Design review of a minibinder against a Desulfovibrio thioesterase

The starting design was a 63-residue minibinder that laid two helices against a thioesterase from Desulfovibrio. The target sequence may represent only one domain of the enzyme. All structures and binding effects described here were predicted by computation, not measured.

Target sequence: MPETSPWLIFDKKPGPDDLILFCLHFAGGHAALFRQWQQHAPAGVVVCRVQMPGHGTRMAEELLTDMSSLIDGLQEAAQCWIGHRHAFFGHSMGGTVAAEWAIRHQGEGLPLPECLFVSASEPTHENWWPPCRDLPSDAFRSFIFKTGGVPKEILEHEELMALFEPIIRADYTVLETWAPKPVRPIHVPIVAFAGLDDHVVPVEVVAEWERFAAASWEMHMMPGGHFFIQTHSELVMRSVFDHLKIL

Starting design: MKKLTKEEQIKALRKLLRFLDELFDKYREKSGDDDHETDHDLNFVKRAYDFVDDALDALEDEE

The two are predicted to dock like this:
């Protein structure tokens, strides 16, 4: 199996005893979200930044619109790496995908991550959102504005929004068409992060991950809103890496 | 709808990069010196720039 894939960006080559942290971005995001993580990682931790099809360097590829296809692609890309010690981190959409990926490993008898980090992410046993995948452009842009993630000058820029809107819509379609699923036990530690001012995925929704926890459960509050991964990234990194040091 | 040639796509992406670069400078001036790492809008514009720049690089490397 090839060691390189457009899905997986390593800033440092993993050694055989290293723990690989797979980091998954939010809807409409990009692997660059995690660009600074490797330089803050402790010895023995290698950060792998996941780049989904249709995003950034993969712009020419078709966007995926369903969870099964997305996890199939991740699993195929990571096949030669899952024999290493590893952990999963994801923010928002990325955390939900990471959890479903861990459940796939459990169901297939594959090596499990040592920890699952879910940050500002909803679990999959409910439909938490009004349907959005089929909204016309103006209504969809109102939906995106309500999340508070896209600056006004960008939302009002037609050429930029023509570029980003299909990407964001595809990512929300992955989530919207997947849930609800039954609560399924996750047999690895779950560490959750919730934003104190997050009105997109509130604390009480993140807290629902406890229902999936069959090993251990922790939840940490972060300052900021839904995008605290951007505005308070050092706090998140510190907590994640402190957890990985004691594994 | 009208399809863009590869050269028109490159030109459009470079125009977007210039807009994002100017927007970053505008937000940076508003933010002052102290809060750049925690500023949501600065972080978003920087990542949008990187997104478009990566797409442009991929398109140009096809030749």
């Amino acid at each position: 199996m090839p060691e390189t894939s457009p899905w997986l960006i390593f800033d440092k080559k993993p050694g055989p005893d290293d723990l690989i942290l797979f980091c998954l971005h939010f809807a409409g995001g990009h692997a660059a979200l995690f660009r600074q993580w490797q330089q803050h990682a402790p010895a023995g931790v290698v950060v792998c930044r996941v780049q989904m099809p249709g995003h950034g360097t993969r712009m020419a590829e078709e966007l995926l619109t369903d969870m099964s296809s997305l996890i199939d692609g991740l699993q195929e890309a990571a096949q030669c790496w899952i024999g290493h010690r590893h952990a999963f981190f994801g923010h928002s959409m990325g955390g939900t995908v990471a959890a479903e990926w861990a459940i796939r490993h459990q169901g297939e008898g594959l090596p499990l991550p040592e920890c699952l980090f879910v940050s500002a992410s909803e679990p999959t046993h409910e439909n938490w959102w009004p349907p959005c995948r089929d909204l016309p452009s103006d209504a969809f842009r109102s939906f995106i504005f309500k999340t508070g993630g896209v600056p006004k000058e960008i939302l009002e820029h037609e050429e930029l929004m023509a570029l980003f809107e299909p990407i964001i819509r595809a990512d929300y379609t992955v989530l919207e068409t997947w849930a609800p699923k039954p609560v399924r036990p996750i047999h690895v530690p779950i560490v959750a992060f919730a934003g104190l001012d997050d009105h997109v995925v509130p604390v009480e929704v993140v807290a629902e991950w406890e229902r999936f926890a069959a090993a251990s459960w922790e939840m940490h509050m972060m300052p900021g809103g839904h995008f605290f991964i951007q505005t308070h990234s050092e706090l998140v990194m510190r907590s994640v890496f402190d957890h990985l040091k004691i594994l | 709808m009208k399809k863009l040639t590869k050269e028109e796509q490159i030109k459009a992406l470079r125009k977007l990069l210039r807009f994002l670069d100017e927007l970053f400078d505008k937000y940076r001036e508003k933010s002052g010196d102290d809060d750049h790492e925690t500023d949501h809008d600065l972080n978003f514009v920087k990542r949008a720039y990187d997104f478009v720049d990566d797409a442009l690089d991929a398109l140009e490397d096809e030749e």

On the binder's first helix, Leu16, Phe19, Leu20 and Leu23 covered the target's surface from Glu153 to Leu160, while Lys26 and Tyr27 made polar contacts with its Glu153. On the second helix, His40, Asp41 and Phe44 met the target's Gly149 to Pro151 loop, and Asn43 and Arg47 lay against its Gln230. Further along, the binder's Phe51 sat among the target's His30, His55, Gly56, Met59, Phe164 and Ile167. Nearby, binder Asp50 paired with target Arg35, and binder Asp54 hydrogen-bonded to target His30. Each mutant was compared with the working design, meaning the best one up to that point.

1. Given Val52Arg, the model expected essentially unaltered binding. The second-helix valine had only grazed the target's Leu160, Leu163 and Phe164, and arginine found no lasting partner. The binder settled differently, bringing its Leu4 and Gln9 against target Leu163 while losing contacts that included its His40 hydrogen bond to the target's Gly149 backbone. These changes may have offset one another, and valine was retained.

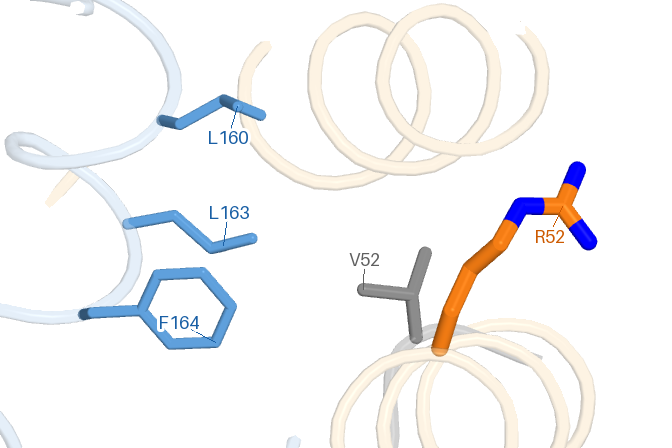
Val52Arg beside the target's Leu160, Leu163 and Phe164, with the old side chain in gray, the new one in orange and target residues in blue. These views use one predicted model apiece and draw its polar contacts as dashes; the discussion ignores those that don't recur across predictions.

2. Following Val45Leu, predicted binding was greatly reduced. Leucine on the second helix rested against the target's Ile154, which valine had scarcely reached, but the binder's Tyr27 lost contact with target Pro151. The longer side chain may have crowded this region, although the contacts alone did not explain so large a loss. The edit was dropped.

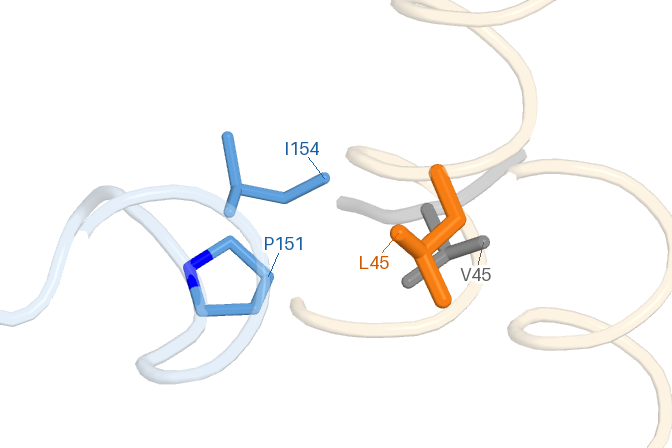
Val45Leu with the target's Pro151 and Ile154.

3. The mutant carrying Asn43Ile outperformed the working design in predicted binding. Asparagine, early in the second helix, had touched the target's Gln230. Isoleucine kept that contact and added Thr231, while the binder's Arg47 gained a hydrogen bond to Gln230. A branched nonpolar side chain probably covered the carbon atoms of these polar target residues better, and isoleucine also suits a helix better than asparagine. This mutant became the working design.

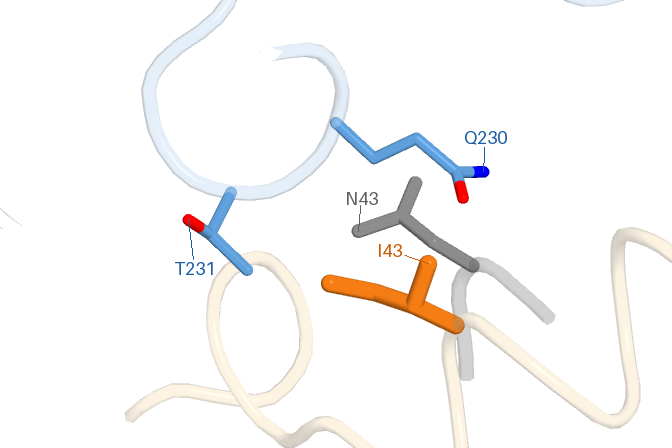
Asn43Ile with the target's Gln230 and Thr231.

4. Lys2Tyr appeared to have no real effect on modelled binding. Neither side chain engaged the target consistently from the binder's N-terminal loop, so the aromatic ring presumably had nothing to cover. Elsewhere, the binder's His40 lost contact with target Phe227 at no evident cost. Lysine stayed.

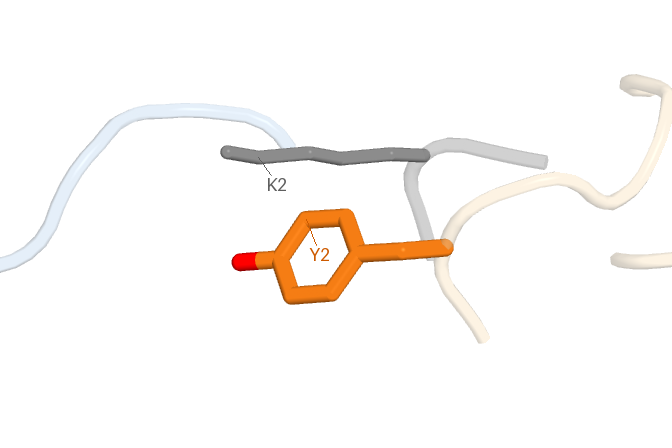
Lys2Tyr, with no target residue close enough to be drawn.

5. As a result of Leu16Met, predicted affinity held about level. Methionine preserved this first-helix position's contacts with the target's Glu159 and Leu160 and also reached Leu163. Meanwhile, binder Arg47 lost contact with target Phe26, as did binder Phe51 with target Gly29. One sizeable nonpolar side chain seemed to serve as well as the other, and the working design was unchanged.

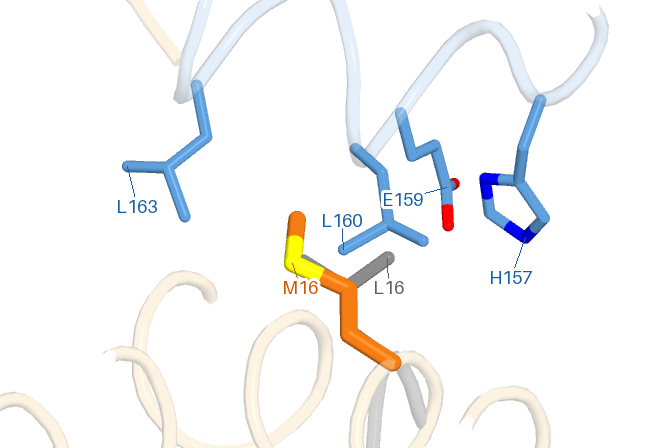
Leu16Met with the target's His157, Glu159, Leu160 and Leu163.

6. When Leu16Ala was introduced, the computed verdict was impaired binding. Alanine still touched the target's Leu160 but no longer reached Glu159. The binder's Arg47 also lost its contact with target Phe26 and its hydrogen bond to Gln230. New contacts from binder Lys15 to target Glu159 and binder His40 to target Thr231 did not compensate. A methyl group was probably too small for the site, and the edit was discarded.

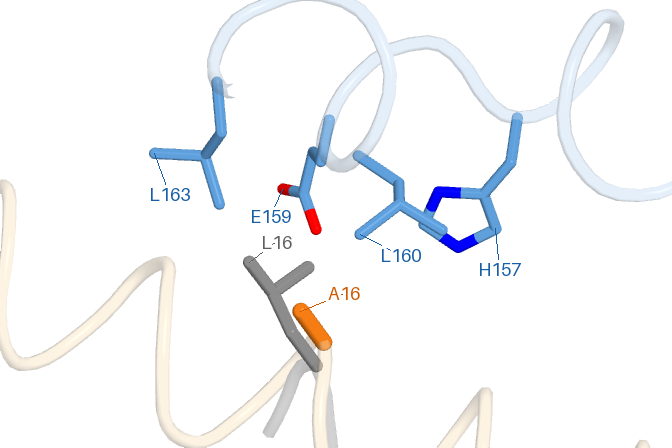
Leu16Ala with the target's His157, Glu159, Leu160 and Leu163.

7. Given His40Tyr, the model expected much the same binding. Near the start of the second helix, histidine had hydrogen-bonded to the target's Gly149 backbone and leaned against Gly149 and Phe227. Tyrosine exchanged all of this for contact with Thr231. The even result suggested that the hydrogen bond was replaceable, but histidine remained in place.

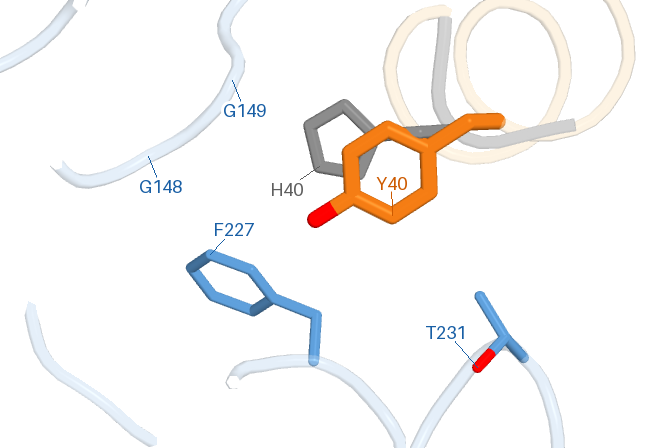
His40Tyr with the target's Gly148, Gly149, Phe227 and Thr231.

8. Following Gln9Leu, predicted binding was about unaltered. Glutamine on the first helix had no persistent partner, whereas leucine reached the target's Met59. The two nonpolar side chains were chemically well matched, but the contact was perhaps too peripheral to matter. The edit was not adopted.

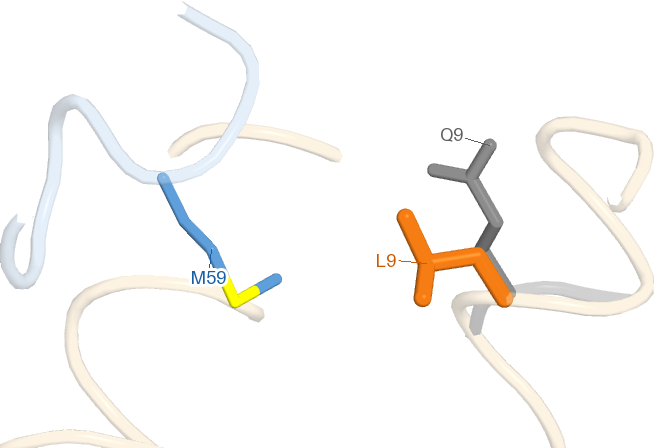
Gln9Leu with the target's Met59.

9. The mutant carrying Asp41Asn roughly matched the working design in predicted binding. Both side chains lay against the target's Pro151 from the second helix, suggesting that the negative charge contributed little. The binder's Phe44 also traded contact with target Ile154 for Phe227. Aspartate was kept.

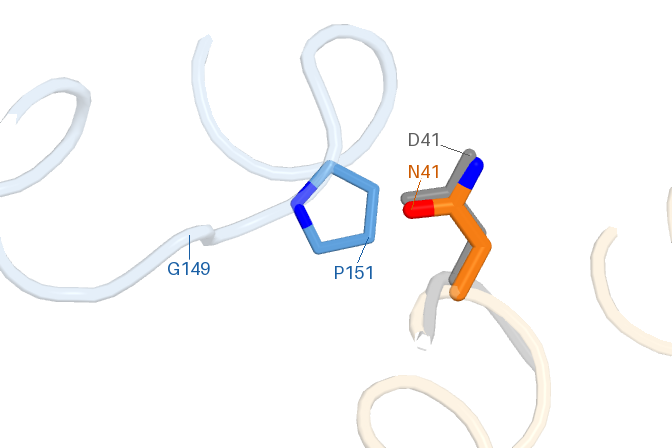
Asp41Asn with the target's Gly149 and Pro151.

10. Lys15Asp appeared to leave modelled binding where it was. Lysine on the first helix had formed a salt bridge with the target's Glu159, and aspartate had no regular contact. Because even charge reversal was tolerated, the bridge was probably worth little, as is common for ion pairs exposed to water. The working design kept lysine.

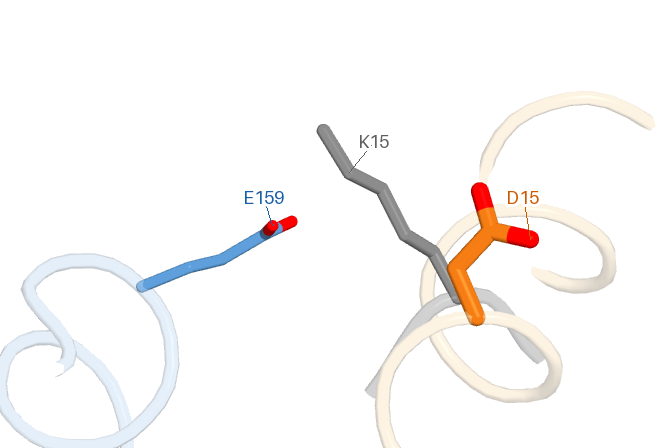
Lys15Asp with the target's Glu159.

11. As a result of Leu16Glu, predicted affinity stayed about the same. Glutamate preserved leucine's contact with the target's Leu160 and added a hydrogen bond to His157, but brought its negative charge close to Glu159. The bond may have offset the repulsion. Together with the methionine and alanine mutants, this suggested that reach mattered more here than strictly nonpolar chemistry. Leucine was retained.

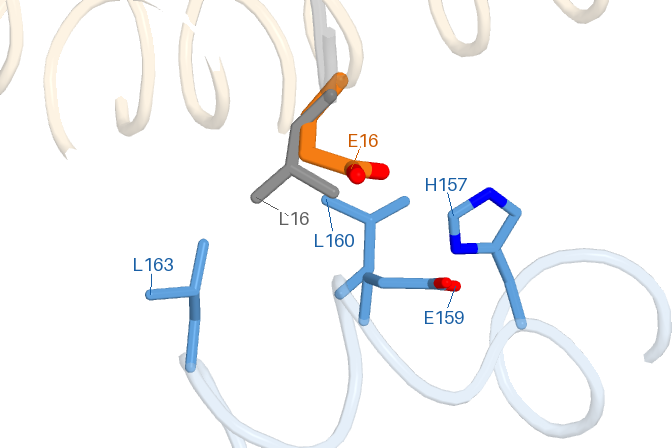
Leu16Glu with the target's His157, Glu159, Leu160 and Leu163.

12. When Asp54Thr was introduced, the computed verdict was severely impaired binding. In the working design, this aspartate late in the second helix lay against the target's His30, hydrogen-bonded to it and formed a salt bridge with Arg35. Threonine lost these interactions and touched Gly56 and Thr57 instead, while binder Phe51 lost contact with target Gly29. A neutral hydroxyl probably could not replace a carboxylate serving both partners. The edit was dropped.

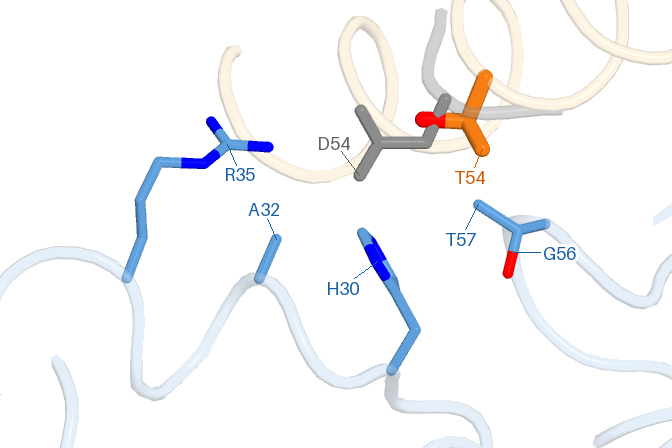
Asp54Thr with the target's His30, Ala32, Arg35, Gly56 and Thr57.

13. Given Phe44Gln, the model expected improved binding. The second-helix phenylalanine had covered the target's Val150, Pro151 and Ile154. Glutamine lay against Gly149 and Pro151 and hydrogen-bonded to Gln230. The binder's Arg47 gave up its own bond to Gln230 and bonded instead to the backbone of target Gly28 and Gly149, while binder His40 lost its packing against Gly149. The slimmer amide may have given Arg47 access to these backbone groups, with the new polar network outweighing the lost aromatic contact. This mutant became the working design.

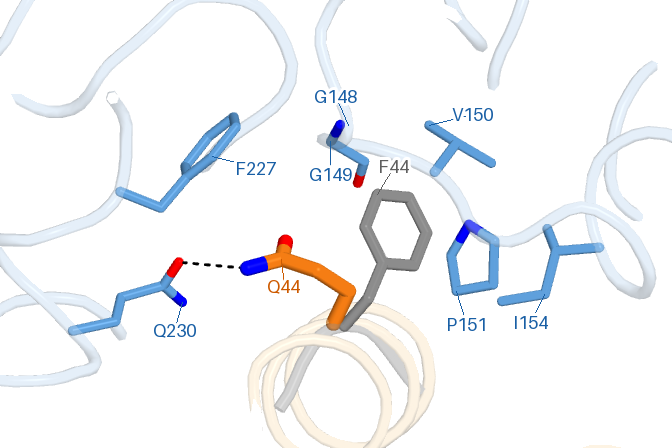
Phe44Gln with the target's Gly149, Val150, Pro151, Ile154 and Gln230.

14. Following Lys15Arg, predicted binding was essentially unaltered. Lysine now only brushed the target's Glu159, and arginine restored a salt bridge to it. As with aspartate at this position, the result suggested that this charge pairing had little influence. The edit was not carried forward.

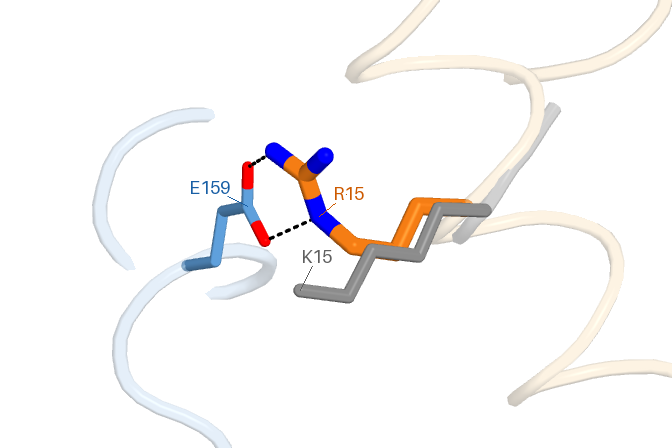
Lys15Arg with the target's Glu159.

15. The mutant carrying Asp41Glu was about level with the working design in predicted binding. Aspartate was by now only marginally in contact with the target's Pro151, and the longer glutamate did no more. Like the asparagine mutant, it pointed to a tolerant position at the edge of the interface. Aspartate stayed.

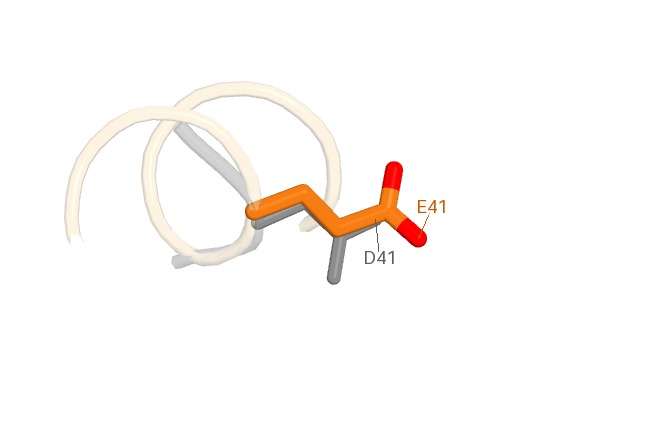
Asp41Glu, with no target residue close enough to be drawn.

16. Leu13Val appeared to impair modelled binding. Leucine had reached the target's Met59 from the first helix, but the shorter valine fell out of contact. The binder's Asp54 also lost its hydrogen bond and packing with target His30. Binder Phe51 gained a backbone hydrogen bond to His30 and contact with Met59, and binder Val52 met target Phe164, without making up the difference. Leucine may have helped seat this end of the binder, and it was retained.

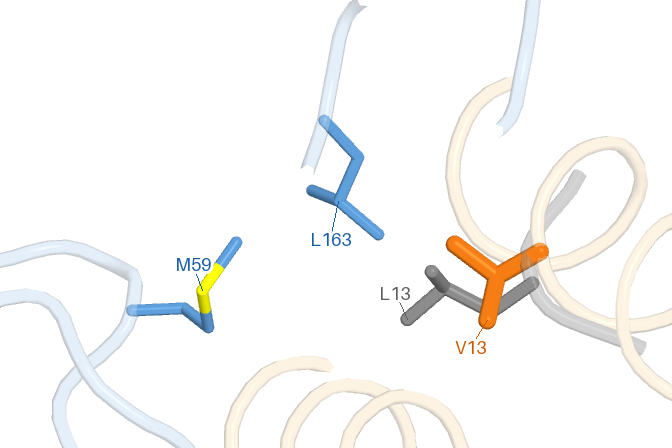
Leu13Val with the target's Met59 and Leu163.

The best design overall was mutant 13, carrying Asn43Ile + Phe44Gln. Its predicted binding was far better than that of the starting design, and its interface was modelled with confidence.

Final design: MKKLTKEEQIKALRKLLRFLDELFDKYREKSGDDDHETDHDLIQVKRAYDFVDDALDALEDEE

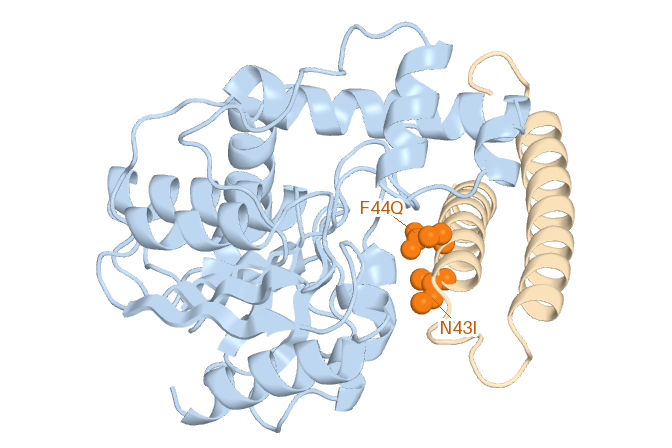
The whole final complex, with the target in pale blue, the binder in pale orange and the side chains that differ from the start as orange spheres.

For this target, the predictions favored a second helix with well-placed polar partners. They called for a carboxylate at binder position 54 facing the target's His30 and Arg35, and a branched nonpolar side chain at 43 over its Gln230 and Thr231. At 44 they preferred an amide that bonded to target Gln230, accompanied by the binder's Arg47 bonding to the backbone of target Gly28 and Gly149. On the first helix, they favored leucine's reach at 13 toward target Met59 and a side chain longer than alanine at 16 against target Leu160. The binder's Phe51, Phe19, Leu20, Leu23, Lys26 and Tyr27 also carried the final interface, but were never edited, so their individual importance remained untested.

The predictions argued against shortening binder residues 13 and 16, replacing the acid at 54 with threonine, or enlarging Val45 to leucine. The edits tried at binder positions 2, 9, 15, 40, 41 and 52 made little predicted difference, so an extra contact or salt bridge at the margin was not in itself a reason to expect tighter binding.